# Fitting a helical minibinder to a DUF1569 protein

The site poses a problem of mixed chemistry: a helical stretch rich in methionine and phenylalanine lies beside an arginine and a loop with exposed backbone. A binder has to cover greasy side chains while accommodating the polar groups next to them. The target is a DUF1569 domain-containing protein from Planctomycetia, and the binder has 64 residues.

Target sequence: MGNQAERRELTFQNLDEVVAEVERLAAGEVRTTGKHNFGQILNHLALAHDVSSGRIHAPPPPFFMRAMMPLIRRMVISTKPLKPGVKLPASGEAYFWPDKEFDIAAEVEHLKNSVEYYKTHGPLAKHPFFGKLSAEEADQLNCRHAALHLSFVHPVLSQ

Starting binder: SKIEDIKESKANSRALINLVFNFLKKENGGDDANKKIEALKRIYMKLADKYYDDQLEEEIKRQQ

All structures and outcomes here come from structure prediction, with no measurement of binding behind them.

Binder helix 1 runs from the target's K87–A90 loop segment across to its L71, R74 and M75, while helix 2 covers the target's P62–M68 patch. Each mutant is built on, and compared with, the best design so far, called the working design. Mutations always refer to the binder.

## The hydrophobic patch and the arginine edge

The first mutant is N18E+Y44F. N18 has no stable target contact, and Y44 rests on the target's A67 and M68. It ranks higher and becomes the working design, carrying both mutations forward. F44 adds target F64 to its partners, while E18 stays clear of the target. Elsewhere, binder D5 reaches target A90 and binder F23 reaches target S78. Dropping a hydroxyl plausibly suits this greasy patch, but the two mutations cannot be credited separately.

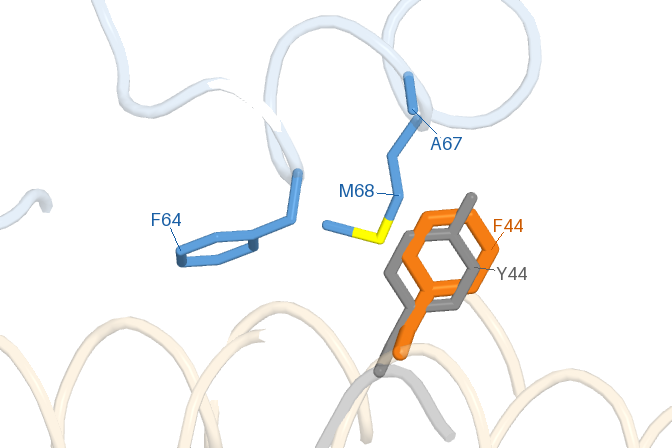
Y44F beside target F64, A67 and M68, with the old side chain gray, the new one orange and target residues blue. The close-ups each come from a single predicted structure, whose polar contacts are dashed; only those that persist from model to model count as bonds in the text.

E27R replaces a glutamate that lies against target R74 and forms a salt bridge with it. Predicted affinity is lower. R27 puts a positive charge near R74, the pose shifts, and binder S9 loses its hydrogen bond to the backbone of target A90. Charge repulsion is the likely cause.

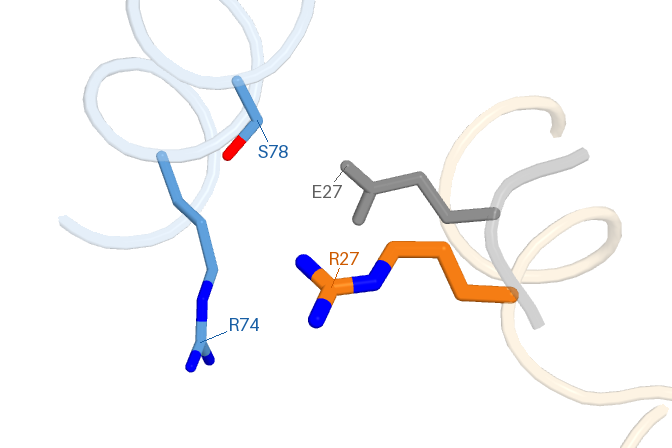
E27R with target R74 and S78.

In L16I+F44Y, the original L16 only grazes target M65, I72 and V86, while F44 sits on F64, A67 and M68. The mutant ranks far lower. I16 meets M65 and Y44 keeps the ring's partners, yet the pose moves and binder D5 and S9 lose their hold on the target loop. Either a β-branched residue in the helix or the restored hydroxyl could be responsible.

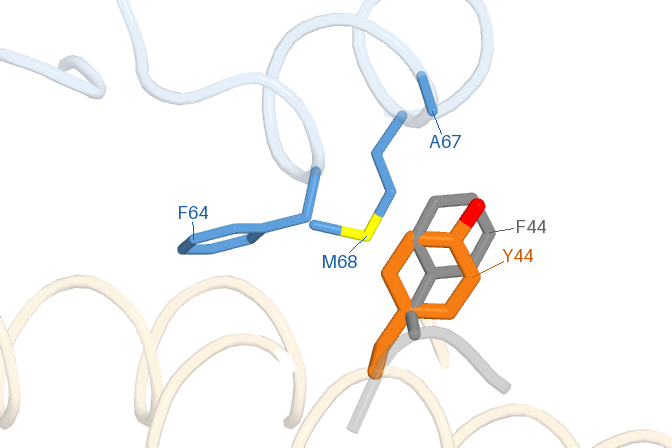
F44Y against target F64, A67 and M68.

L16I+E27D changes the same lightly engaged leucine and shortens the acid paired with target R74. Predicted affinity is much lower. I16 again touches target M65, D27 finds no stable partner, and the same loop contacts disappear. Aspartate seems too short for the salt bridge, although L16I, shared with the previous mutant, may account for the drop.

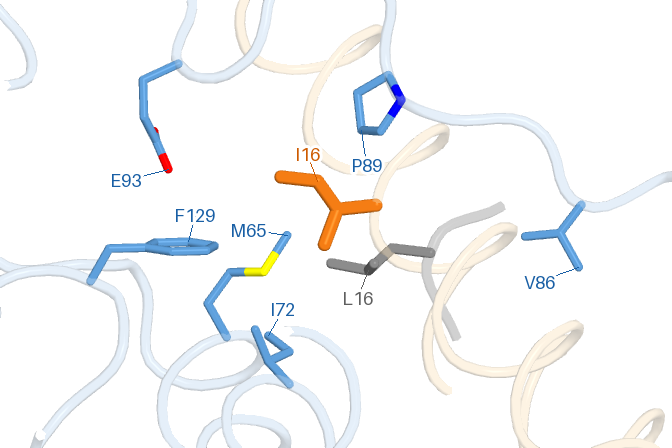
L16I among target M65, I72, V86 and P89.

## Helix 1 along the target helix and loop

F23L removes a ring that spans target R74, M75 and S78. This mutant ranks far lower. L23 retains only M75, and the binder shifts, gaining contact through L16 but losing the loop contacts of D5 and S9. The broad ring probably helps set the position of the whole helix.

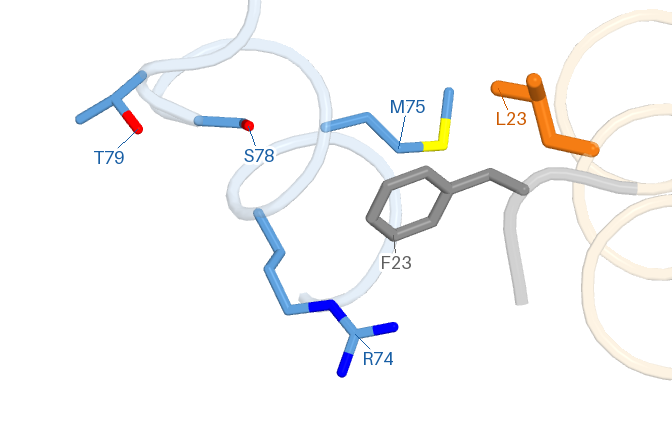
F23L with target R74, M75, S78 and T79.

F21I alters a ring that touches target L71. Predicted affinity is essentially unchanged, and the working design keeps F21. I21 makes no lasting target contact, which suggests that the contact with L71 from this position contributes little.

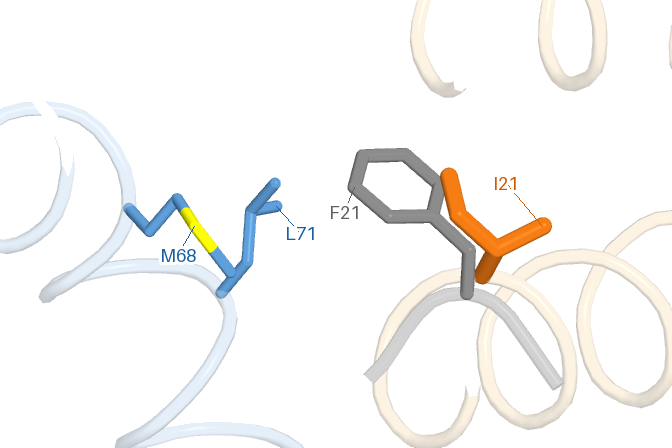
F21I near target M68 and L71.

S9R+N12P changes two residues facing the target loop. S9 touches P89 and hydrogen-bonds to the A90 backbone, while N12 lies on K87 and L88 and hydrogen-bonds to the L88 backbone. The pair ranks far lower. R9 has no stable partner, P12 only brushes K87, and the pose changes. Both hydrogen bonds are gone, and proline may also distort the helix.

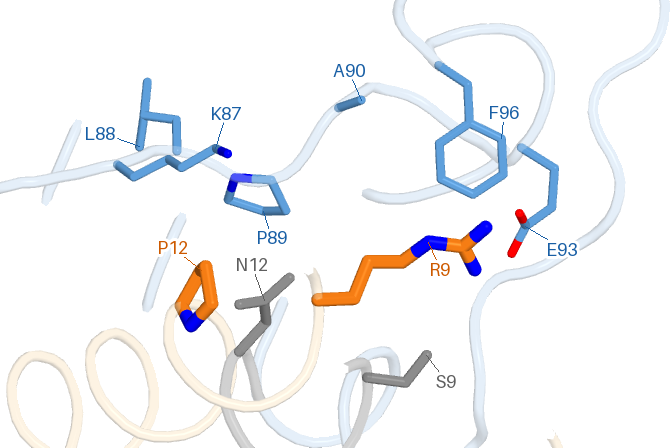
S9R+N12P beside target K87, L88, P89 and A90.

L19F+F21D replaces the leucine on target M75 and the ring on target L71. Predicted affinity falls sharply. The model cannot place this binder with confidence, so no new contacts can be read. Extra bulk at 19 or an acid beside a hydrophobic surface might be the cause.

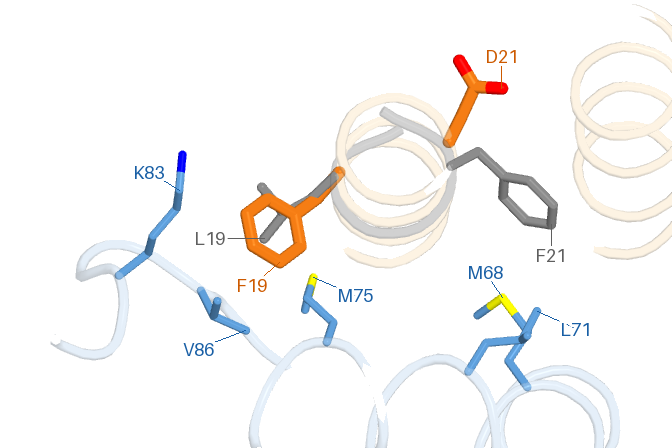
L19F+F21D laid onto the working design's pose, with target M68, L71, M75 and V86.

F23N puts a small amide in place of the ring on target R74, M75 and S78. It ranks lower. N23 touches only M75, and binder N12 loses its hydrogen bond to target L88. Reduced coverage again seems likely, though the contacts do not explain why asparagine costs less than leucine.

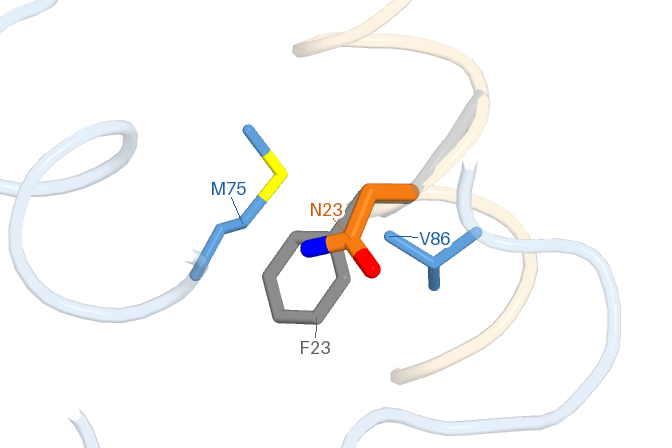
F23N with target M75 and V86, the earlier binder laid onto the mutant's pose.

## Both helices and their margins

E27L+F44Y changes the salt-bridge partner of target R74 and the ring on target F64, A67 and M68. Predicted affinity is far lower. L27 barely reaches R74, Y44 keeps its neighbours, and the N12 hydrogen bond to the target loop is lost. Both mutants that restore Y44 fare poorly, consistent with a preference for phenylalanine, but each carries another mutation.

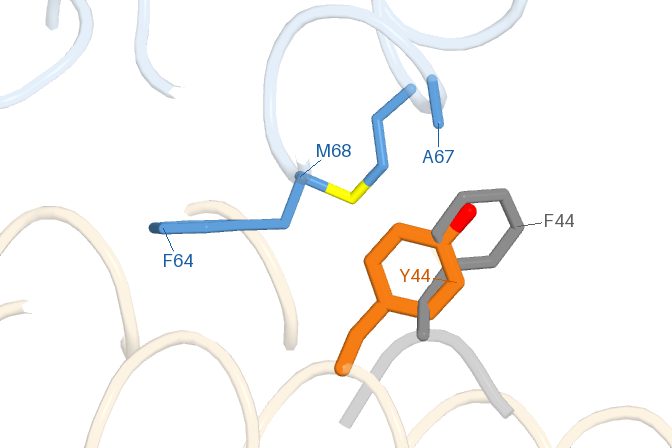
F44Y with target F64, A67 and M68.

D54E+Q55L alters two helix 2 residues with no stable target contact. The mutant ranks lower. Neither new side chain engages the target, but binder Y51 loses target F63 and the N12 hydrogen bond disappears. The effect appears indirect, and the local contacts do not account for it.

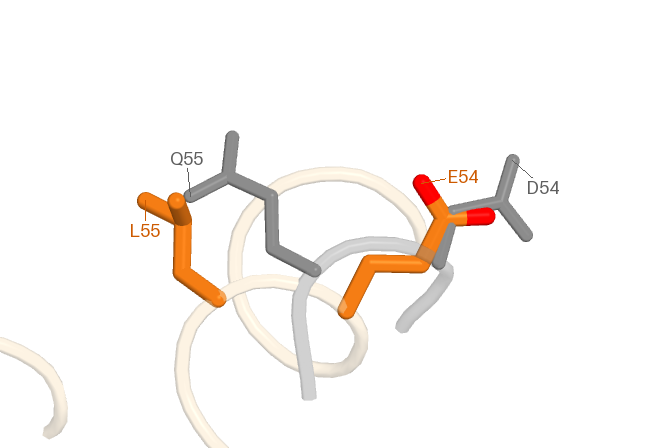
D54E+Q55L, with no target residue close enough to be drawn.

F23I substitutes a β-branched side chain for the ring covering target R74, M75 and S78. Predicted affinity is much lower. Like L23, I23 keeps only M75, the pose shifts, and S9 lets go of the loop. Hydrophobicity alone appears insufficient without the ring's reach.

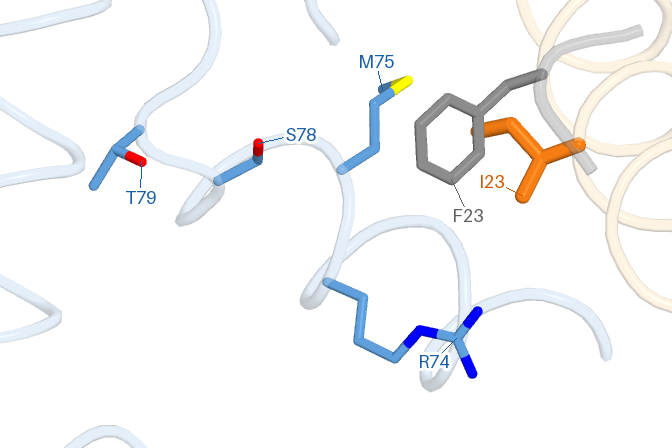
F23I beside target R74, M75, S78 and T79.

K26Y+E27Q removes two charges: K26 sits near the like-charged target K83, and E27 pairs with target R74. It ranks far lower. Neither replacement holds a target contact, and the binder moves, losing the S9 hydrogen bond. Any relief of repulsion is apparently outweighed, though which mutation does the harm is unresolved.

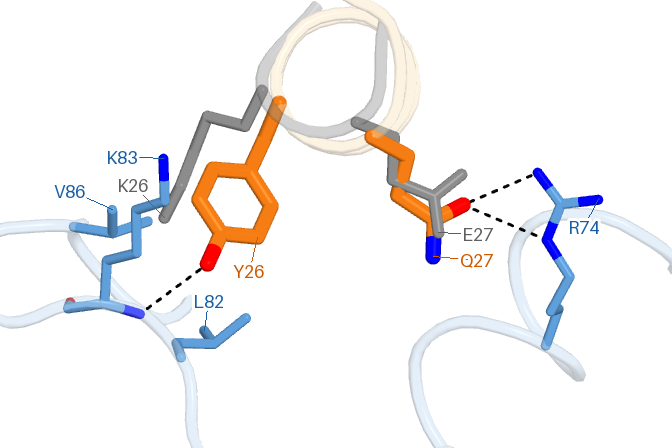
K26Y+E27Q with target R74, L82, K83 and V86, the earlier binder laid onto the mutant's pose.

## From the target loop to R74

L19K changes the leucine resting on target M75. Predicted affinity is higher, and K19 joins E18 and F44 in the working design. The lysine lies against target V86 instead, and binder L16 regains contact with target M65. Its flexible methylene chain probably suits this edge, covering V86 while leaving the charge in water.

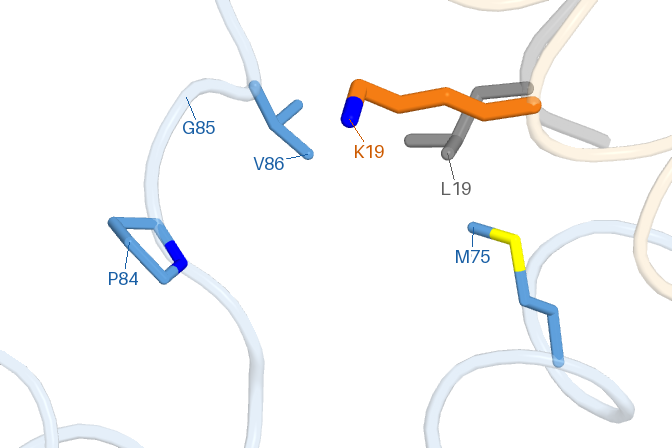
L19K among target M75, P84, G85 and V86.

N12W+V20L enlarges N12, which touches target K87 and hydrogen-bonds to L88, and V20, which sits on target L71 and M75. The mutant ranks far lower. W12 spreads onto target M65, P89 and E93, and L20 adds M68 and I72. However, the hydrogen bond to L88 is gone, binder S9 leaves P89, and binder F23 leaves S78. The added bulk seems to displace more useful interactions.

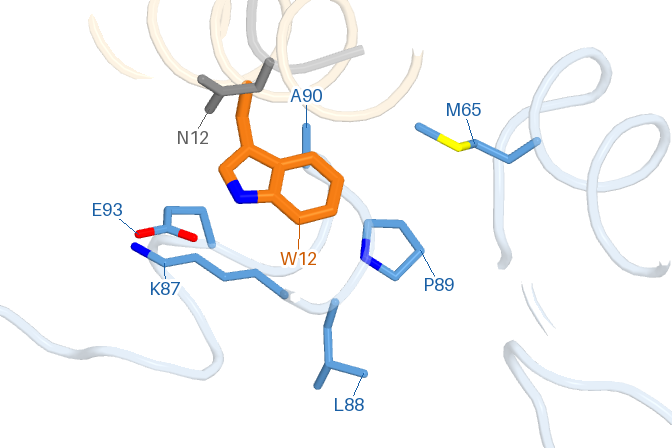
N12W with target M65, K87, L88, P89 and E93.

F23A+L47F changes the ring on target R74, M75 and S78 and the leucine on target F63. Predicted affinity drops steeply. A23 keeps only M75, F47 trades F63 for F64, and the loop contacts of D5 and S9 vanish. The single mutants at 23 suggest that losing the ring is enough to hurt, leaving the effect of F47 unknown.

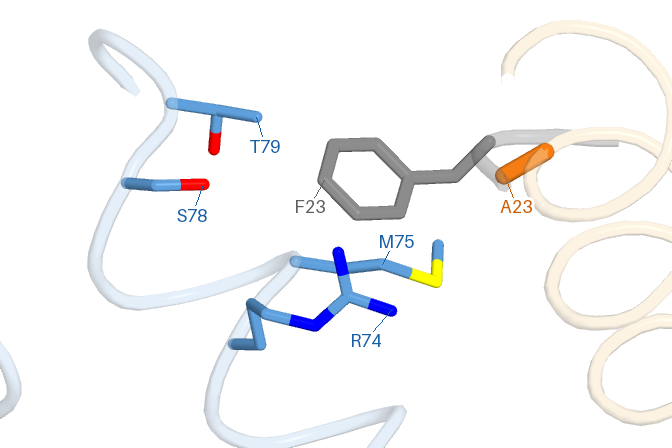
F23A with target R74, M75, S78 and T79.

S9V replaces the serine that touches target P89 and hydrogen-bonds to the A90 backbone. It ranks far lower. V9 contacts A90 without the hydrogen bond, and binder N12 also loses its bond to target L88. This single mutation suggests that a small hydroxyl-bearing side chain seats the helix against the loop.

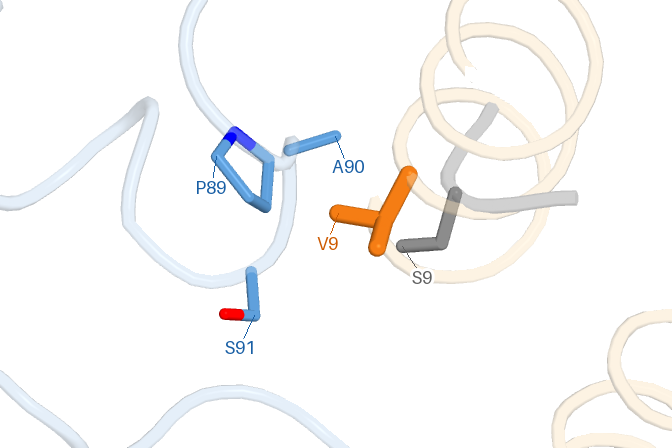
S9V beside target P89, A90 and S91.

S9M+I17M changes that same serine on target P89 and A90, along with the isoleucine on target F64 and M68. Predicted affinity is far lower. M9 has no stable contact, M17 retains only M68, and N12 again releases L88. This fits the other substitutions at 9, so I17M cannot be judged separately.

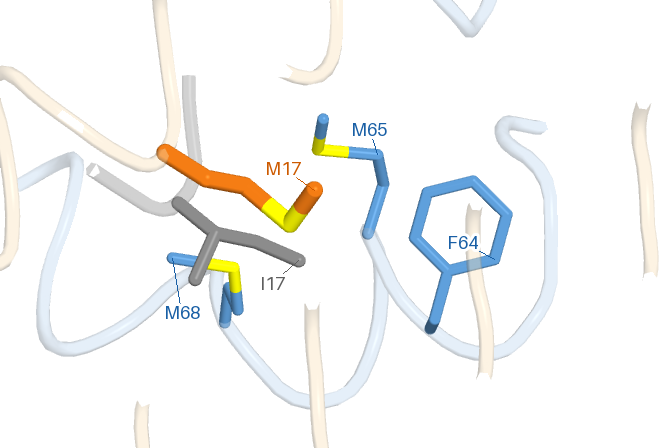
I17M with target F64, M65 and M68.

L24M+E27N replaces the leucine on target L71 and the glutamate paired with target R74. The mutant ranks about level with the working design and is not carried forward. M24 still covers L71, while N27 only skims R74. The salt bridge therefore looks dispensable, at least alongside M24, and its loss alone may not explain the earlier drops involving position 27.

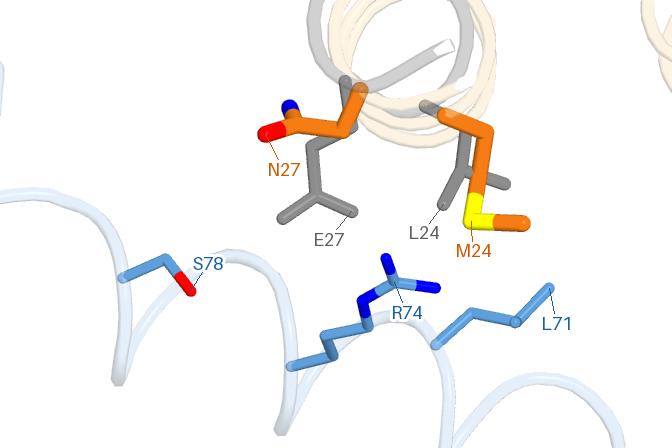
L24M+E27N with target L71, R74 and S78.

## The complete interface

The best design is N18E+L19K+Y44F. It ranks far higher than the start, and its interface is predicted with confidence.

Final binder: SKIEDIKESKANSRALIEKVFNFLKKENGGDDANKKIEALKRIFMKLADKYYDDQLEEEIKRQQ

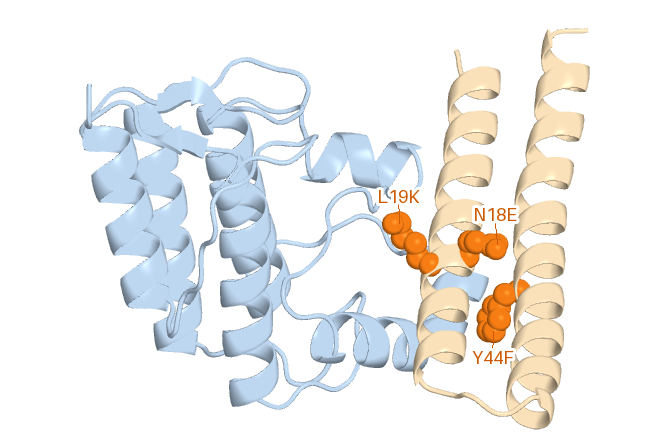
The final complex, with the target pale blue, the binder pale orange and the side chains that differ from the start as orange spheres.

The predictions favor a binder held at both ends of helix 1. At the target loop, they favor a small serine at 9 bonding to the A90 backbone, with asparagine at 12 bonding to L88, although 12 is never changed alone. At the other end, they favor phenylalanine at 23 across target R74, M75 and S78. Between these, binder L16, I17, V20 and L24 supply aliphatic packing, and lysine at 19 is preferred to leucine beside target V86. On helix 2, F44, L47, A48, Y51 and Y52 cover the target's P62–M68 patch, with F44 favored tentatively over tyrosine.

Position 21 tolerates isoleucine, and 27 can be glutamate or, alongside M24, asparagine. The predictions argue against a positive charge facing target R74, smaller side chains at 23, and larger or nonpolar ones at 9. Extra hydrophobic contact is not favored when it comes at the expense of the hydrogen bonds to the target loop.